Student: The target is the bacterial ribosomal silencing factor RsfS: MTLDELTHLAAEAIDDLKGRDLRQLEVADLTSVTDRMLLVTGTSNRHVKSIANAVIMASKQSGRRPLGIEGLDQAEWVLVDLGDVVVHVMTAQSRAFYQLEKLWSAPGEGDISEPEAGSEDLGAGS

The starting minibinder is: SEEEVLREAEEELKRIIEELFEEYEEVEDPGERREIAKAIVKYLVQLDDVWRALEELEEEERRR

Tutor: Every structure and binding effect here is a computed prediction, not a measurement.

Student: What does Asp49Asn do to the binder?

Tutor: It is predicted to be damaging. Asp49, on the second helix, forms a salt bridge with the target's Arg23. Asparagine is similar in size but neutral, which may explain why the model cannot place this variant reliably.

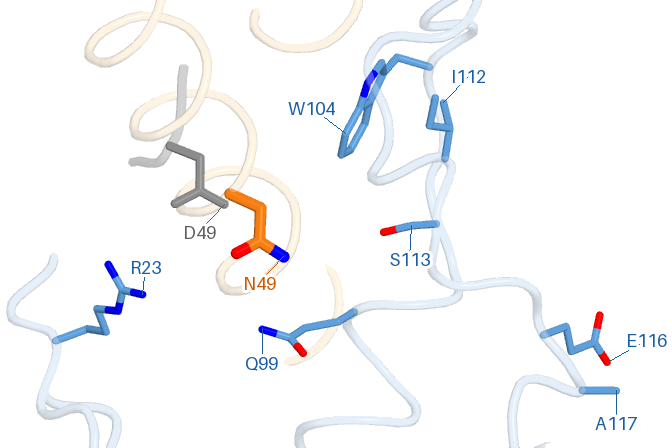
Asp49Asn near Arg23 and Trp104, with the old side chain gray, the new one orange and target residues blue. Throughout, dashed lines are the polar contacts of just the one model drawn; the text follows the consensus of the predictions, so the two can differ.

Student: And Lys42Glu?

Tutor: The variant is less likely to bind, by the model, and its pose is uncertain. Lys42 lies against the target's Tyr98 and reaches Glu101 through a salt bridge and a backbone hydrogen bond. Glutamate would probably repel that partner.

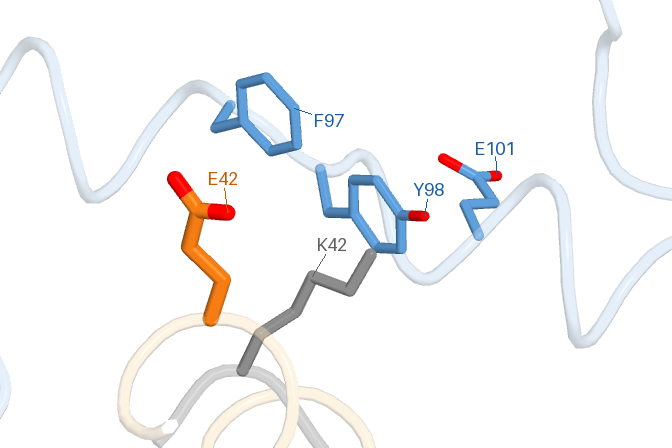
Lys42Glu beside the target's Tyr98 and Glu101.

Student: What about Phe21His, Lys38Glu and Leu44Ile together?

Tutor: A large predicted loss, with no dependable pose. In the parent, first-helix Phe21 covers the target's Val27, Thr31, Val33 and Met37. Lys38 rests on its Trp77 and Tyr98, and Leu44 on its Leu25, Val27 and Met37. Polar histidine may suit that largely nonpolar patch poorly, but no single edit can be blamed.

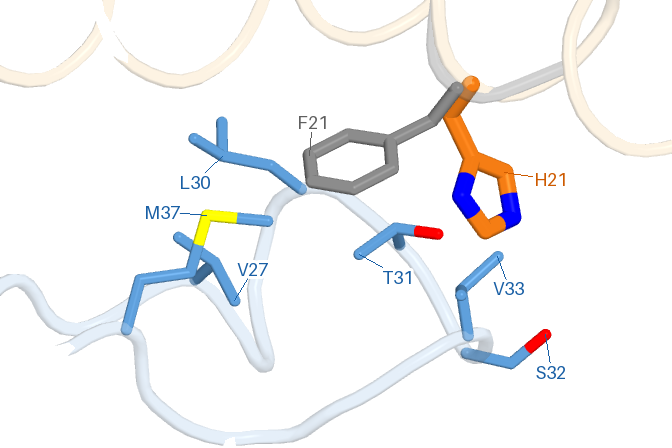
Phe21His overlaid on the parent's pose, near the target's Val27, Thr31, Val33 and Met37.

Student: How does Asp49Lys fare?

Tutor: It underperforms in silico and has no clear placement. Lysine would bring positive charge toward the target's Arg23. Like asparagine, it gives up the salt bridge, suggesting that the acid matters.

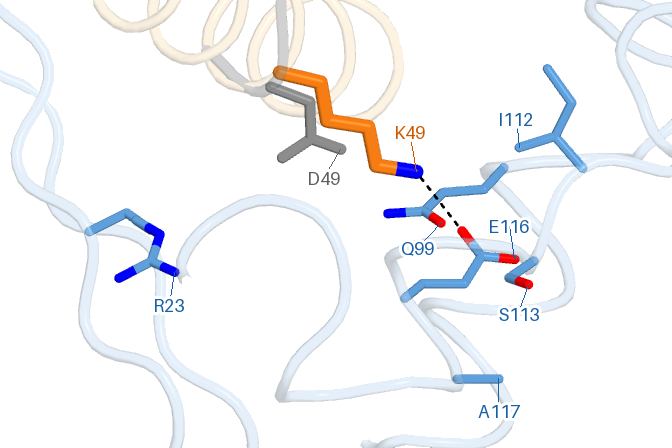
Asp49Lys near the target's Arg23 and Glu116.

Student: Gln46His?

Tutor: That is a predicted loss. Gln46 leans on Lys102 in a target loop. A rigid ring might fit less well there, though the variant's pose is too uncertain to tell.

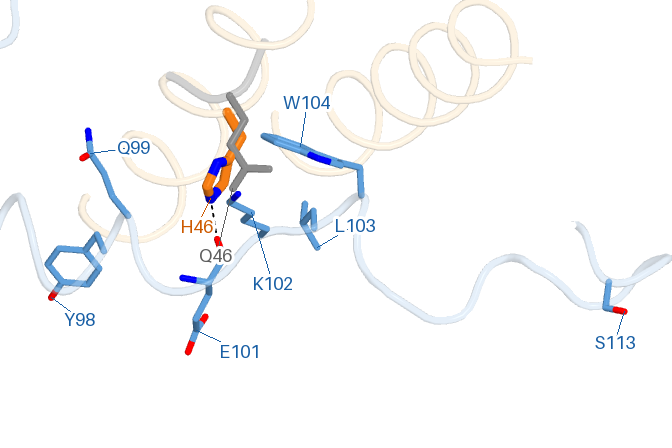
Gln46His near the target's Glu101, Lys102 and Leu103.

Student: What if Glu2Tyr, Lys42His and Asp49Thr are combined?

Tutor: The variant is less likely to bind, by the model, which finds no convincing arrangement. Glu2 only grazes the target's Gly123. The other edits remove charges that pair with its Glu101 and Arg23, a plausible cause, although the effects cannot be separated.

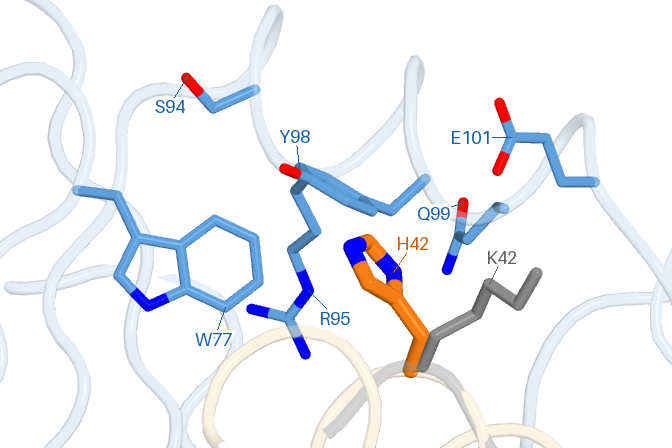
Lys42His overlaid on the parent's pose, near the target's Tyr98 and Glu101.

Student: And Glu18Arg, Leu44Trp and Gln46Met?

Tutor: Together they are predicted to be very damaging. The original side chains meet the target at Leu30, the patch around Leu25, and Lys102, respectively. Bulky tryptophan could crowd that patch, but with several edits and no reliable pose, this is conjecture.

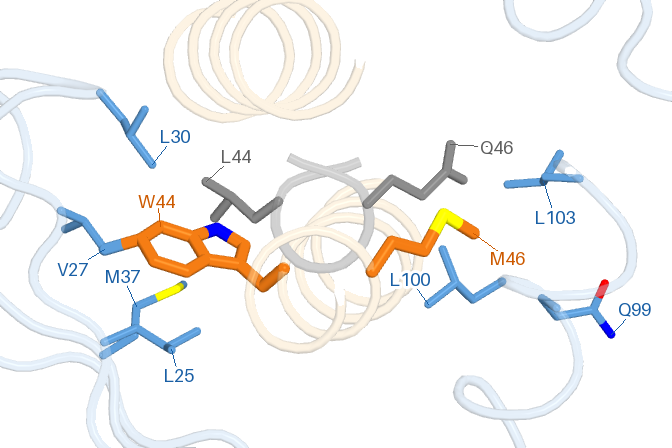
Leu44Trp and Gln46Met near the target's Leu25, Val27, Met37 and Leu103.

Student: What happens with Ala53Arg?

Tutor: It is predicted to be tolerated, with little change. Neither side chain keeps a lasting contact with the target, which probably explains the indifference. The starting design remains the parent.

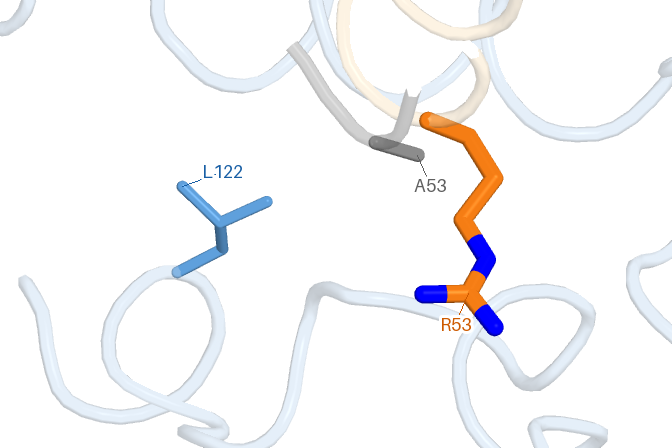
Ala53Arg with the target's Leu122.

Student: Arg34Met?

Tutor: A large predicted gain, so this variant becomes the parent. Arg34, on the second helix, lies against the target's Glu70 and hydrogen-bonds to the Trp77 backbone. Methionine instead settles onto Trp77 and Leu79. These nonpolar strand residues seem to suit a flexible, uncharged side chain well enough to outweigh the lost bond.

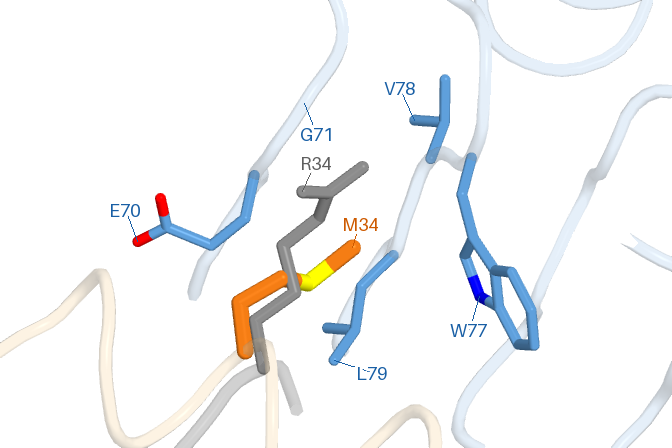
Arg34Met near the target's Glu70, Trp77 and Leu79.

Student: How about Leu44Ala?

Tutor: It outperforms the parent in silico and is carried forward. Leucine's packing against the target's Leu25, Val27 and Met37 dwindles to a light touch on Leu25 and Met37. The binder's Phe21 also leaves Met37, and its Asp49 leaves Trp104. Lost contacts don't explain a gain, but perhaps the smaller side chain lets the helix seat more comfortably.

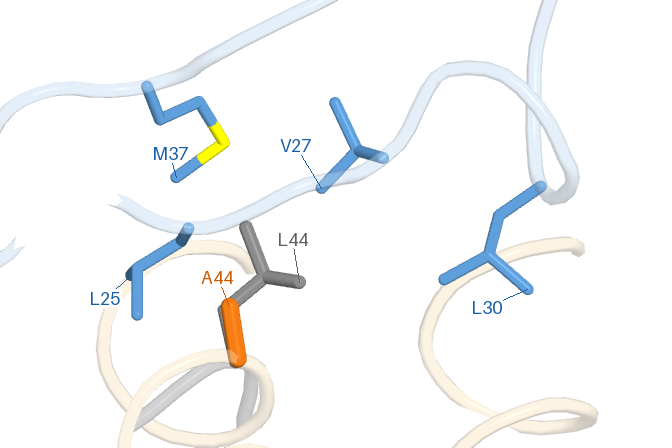
Leu44Ala facing the target's Leu25, Val27 and Met37.

Student: What does Met34Arg do in this parent?

Tutor: The variant is much less likely to bind, by the model. Methionine sits on the target's Trp77, Val78 and Leu79, whereas arginine merely brushes Glu70 and Gly71. The binder's Lys42 also stops packing against Glu101. The reversal supports a preference for nonpolar contact at position 34.

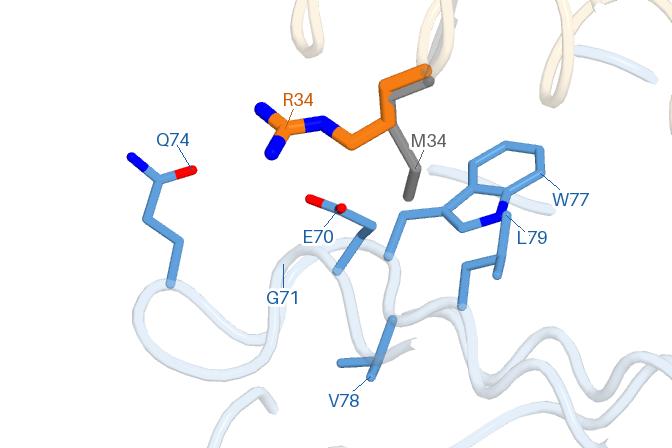
Met34Arg near the target's Glu70, Gly71, Trp77 and Leu79.

Student: And Glu18Asp?

Tutor: It brings a large predicted loss. Glu18, on the first helix, rests against the target's Leu30, which aspartate hardly reaches. The charge is unchanged, so the shorter chain is a likely cause, perhaps along with aspartate's weaker tendency to form helices.

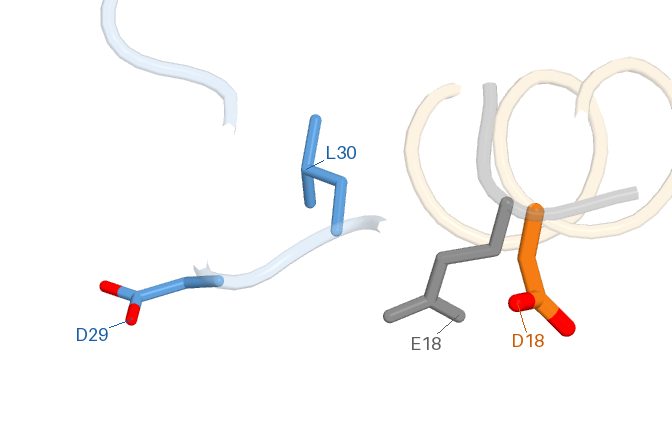
Glu18Asp beside the target's Asp29 and Leu30.

Student: Leu47Ser?

Tutor: It underperforms badly in silico. Leu47 only skims the target's Leu30, serine makes no stable contact, and the binder's Lys42 loses its packing on Glu101. That seems little for such a drop, so leucine may also help hold the binder's helices together.

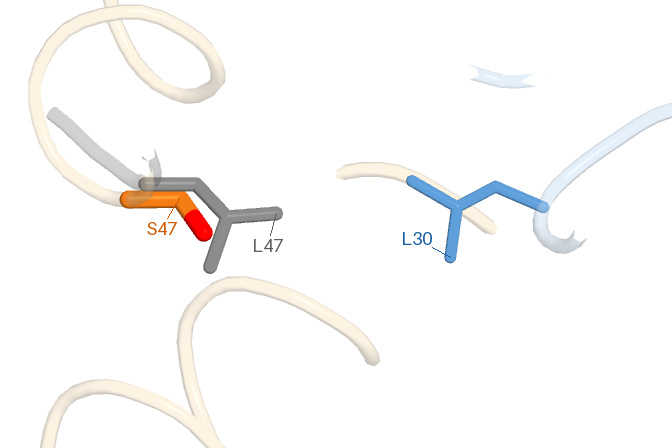
Leu47Ser near the target's Leu30.

Student: What about Ile16Asn?

Tutor: The predicted outcome is essentially unchanged, and the parent stays. Isoleucine's contact with the target's Leu103 disappears, the binder shifts, and its Phe21 picks up the target's Thr34. Either the Leu103 contact contributes little or the new pose compensates.

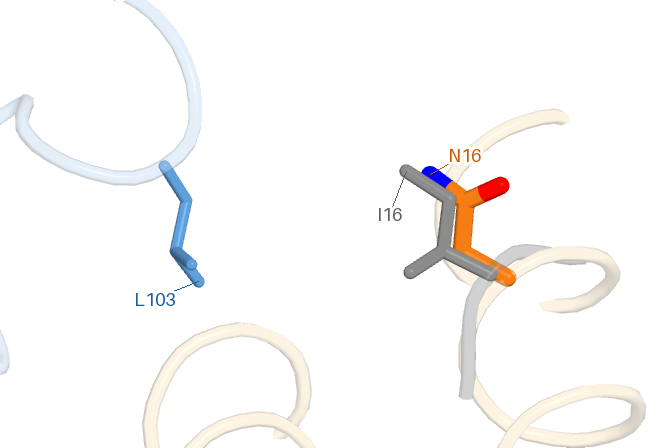
Ile16Asn near the target's Leu103.

Student: How does Lys38Leu turn out?

Tutor: It is predicted to be severely damaging. Lysine lies along the target's Trp77, while leucine touches both Trp77 and Tyr98. Meanwhile, the binder's Lys42 trades Tyr98 for Leu100. Leucine may be displacing a useful neighbor, or the aromatic ring may favor lysine's long chain and positive charge.

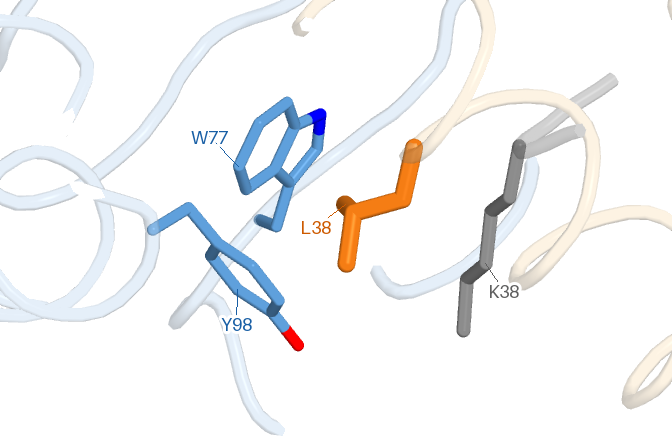
Lys38Leu beside the target's Trp77 and Tyr98.

Student: And Lys14Leu?

Tutor: The variant is far less likely to bind, by the model. Lys14 packs against the target's Leu30, but leucine scarcely meets it. The binder's Leu47 moves onto Leu30, while its Asp48 stops packing against Arg23. Lysine's reach apparently matters more here than extra hydrophobicity.

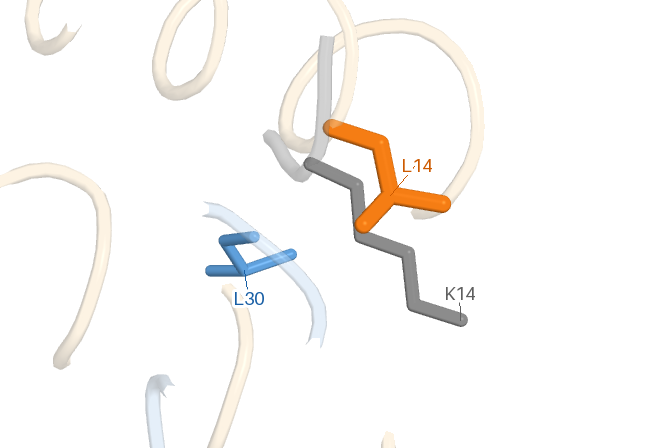
Lys14Leu beside the target's Leu30.

Student: What do Tyr24Arg, Glu25Leu and Glu28Thr do together?

Tutor: They are predicted to be advantageous, and this variant becomes the parent. Position 24 swaps packing on the target's Val33 for a salt bridge with Glu70. Leu25 keeps glutamate's contact with Val33, now as a nonpolar partner. Position 28, in the binder's loop, stays out of steady contact. Elsewhere, Phe21 gains the target's Thr34, Met34 gains Glu70 but loses Leu79, and Gln46 leaves Lys102. The salt bridge and the leucine are both plausible contributors, but neither is tested alone.

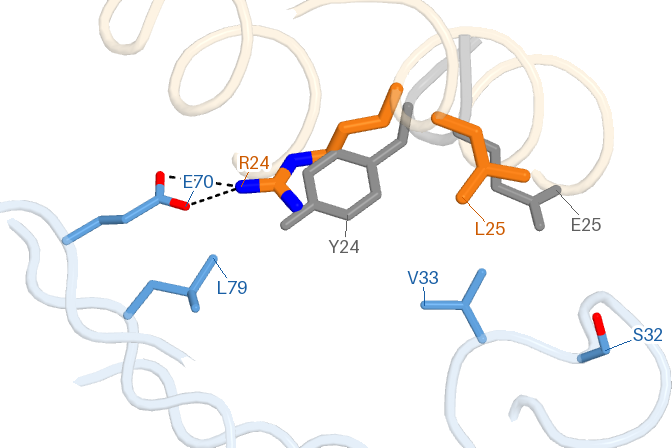
Tyr24Arg and Glu25Leu near the target's Val33 and Glu70.

Student: Ala37Gly?

Tutor: It underperforms the parent in silico. Alanine lightly touches the target's Leu79 and His88, and glycine keeps only the touch on His88. The binder's Met34 regains Leu79 and its Glu35 hydrogen-bonds to Tyr98, but the lost methyl group and a floppier helix may cost more.

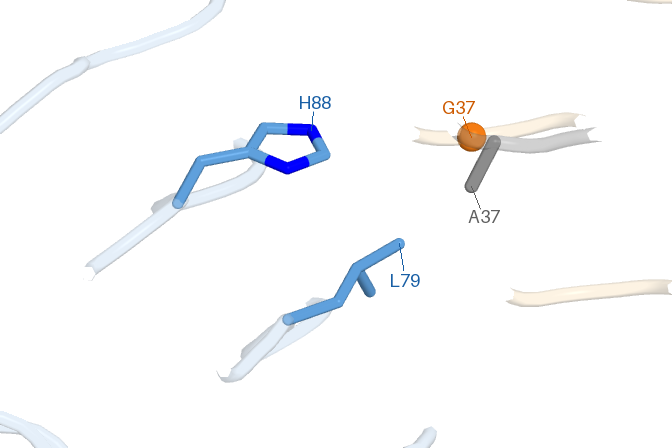
Ala37Gly near the target's Leu79 and His88.

Student: Which design comes out best overall?

Tutor: The one carrying Tyr24Arg, Glu25Leu, Glu28Thr, Arg34Met and Leu44Ala. The model places it confidently and rates it much more likely to bind than the start.

Its sequence is: SEEEVLREAEEELKRIIEELFEERLEVTDPGERMEIAKAIVKYAVQLDDVWRALEELEEEERRR

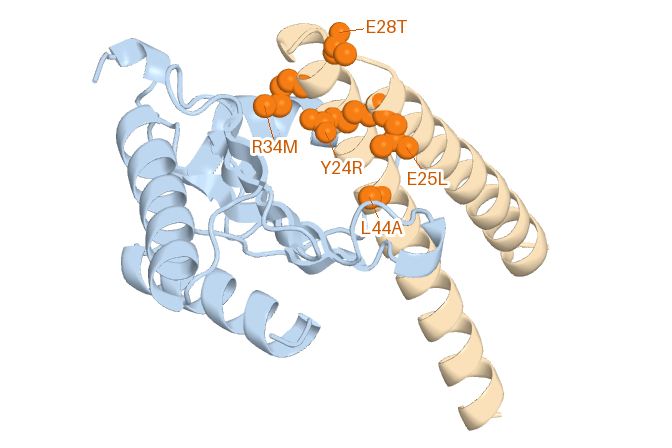
The final complex, with the target pale blue, the binder pale orange and side chains that differ from the start as orange spheres.

Student: So what does this target want from a binder?

Tutor: The predictions favor nonpolar packing bordered by matched charges. On the first helix, Lys14, Ile17 and Glu18 surround the target's Leu30, and positions 14 and 18 appear to need long side chains. Phe21 covers the target's Val27, Thr31 and Thr34. Arg24 facing its Glu70 and Leu25 facing its Val33 are favored as part of a set.

On the second helix, the predictions prefer methionine over arginine at 34, alanine over leucine at 44, lysine at 38 against the target's Trp77, and lysine at 42 against its Tyr98. Ile40 and Val41, though never varied, supply nonpolar contact with the target's strands around Met37. The acids Asp48 and Asp49 pair with its Arg23, and Asp49 also with Lys102.

The model argues against removing the negative charge at 49, reversing the charge at 42, or introducing histidine at 46, serine at 47 or glycine at 37. Positions 16 and 53 look more forgiving. Added hydrophobicity is not automatically a predicted gain, as leucine at 14 and 38 shows.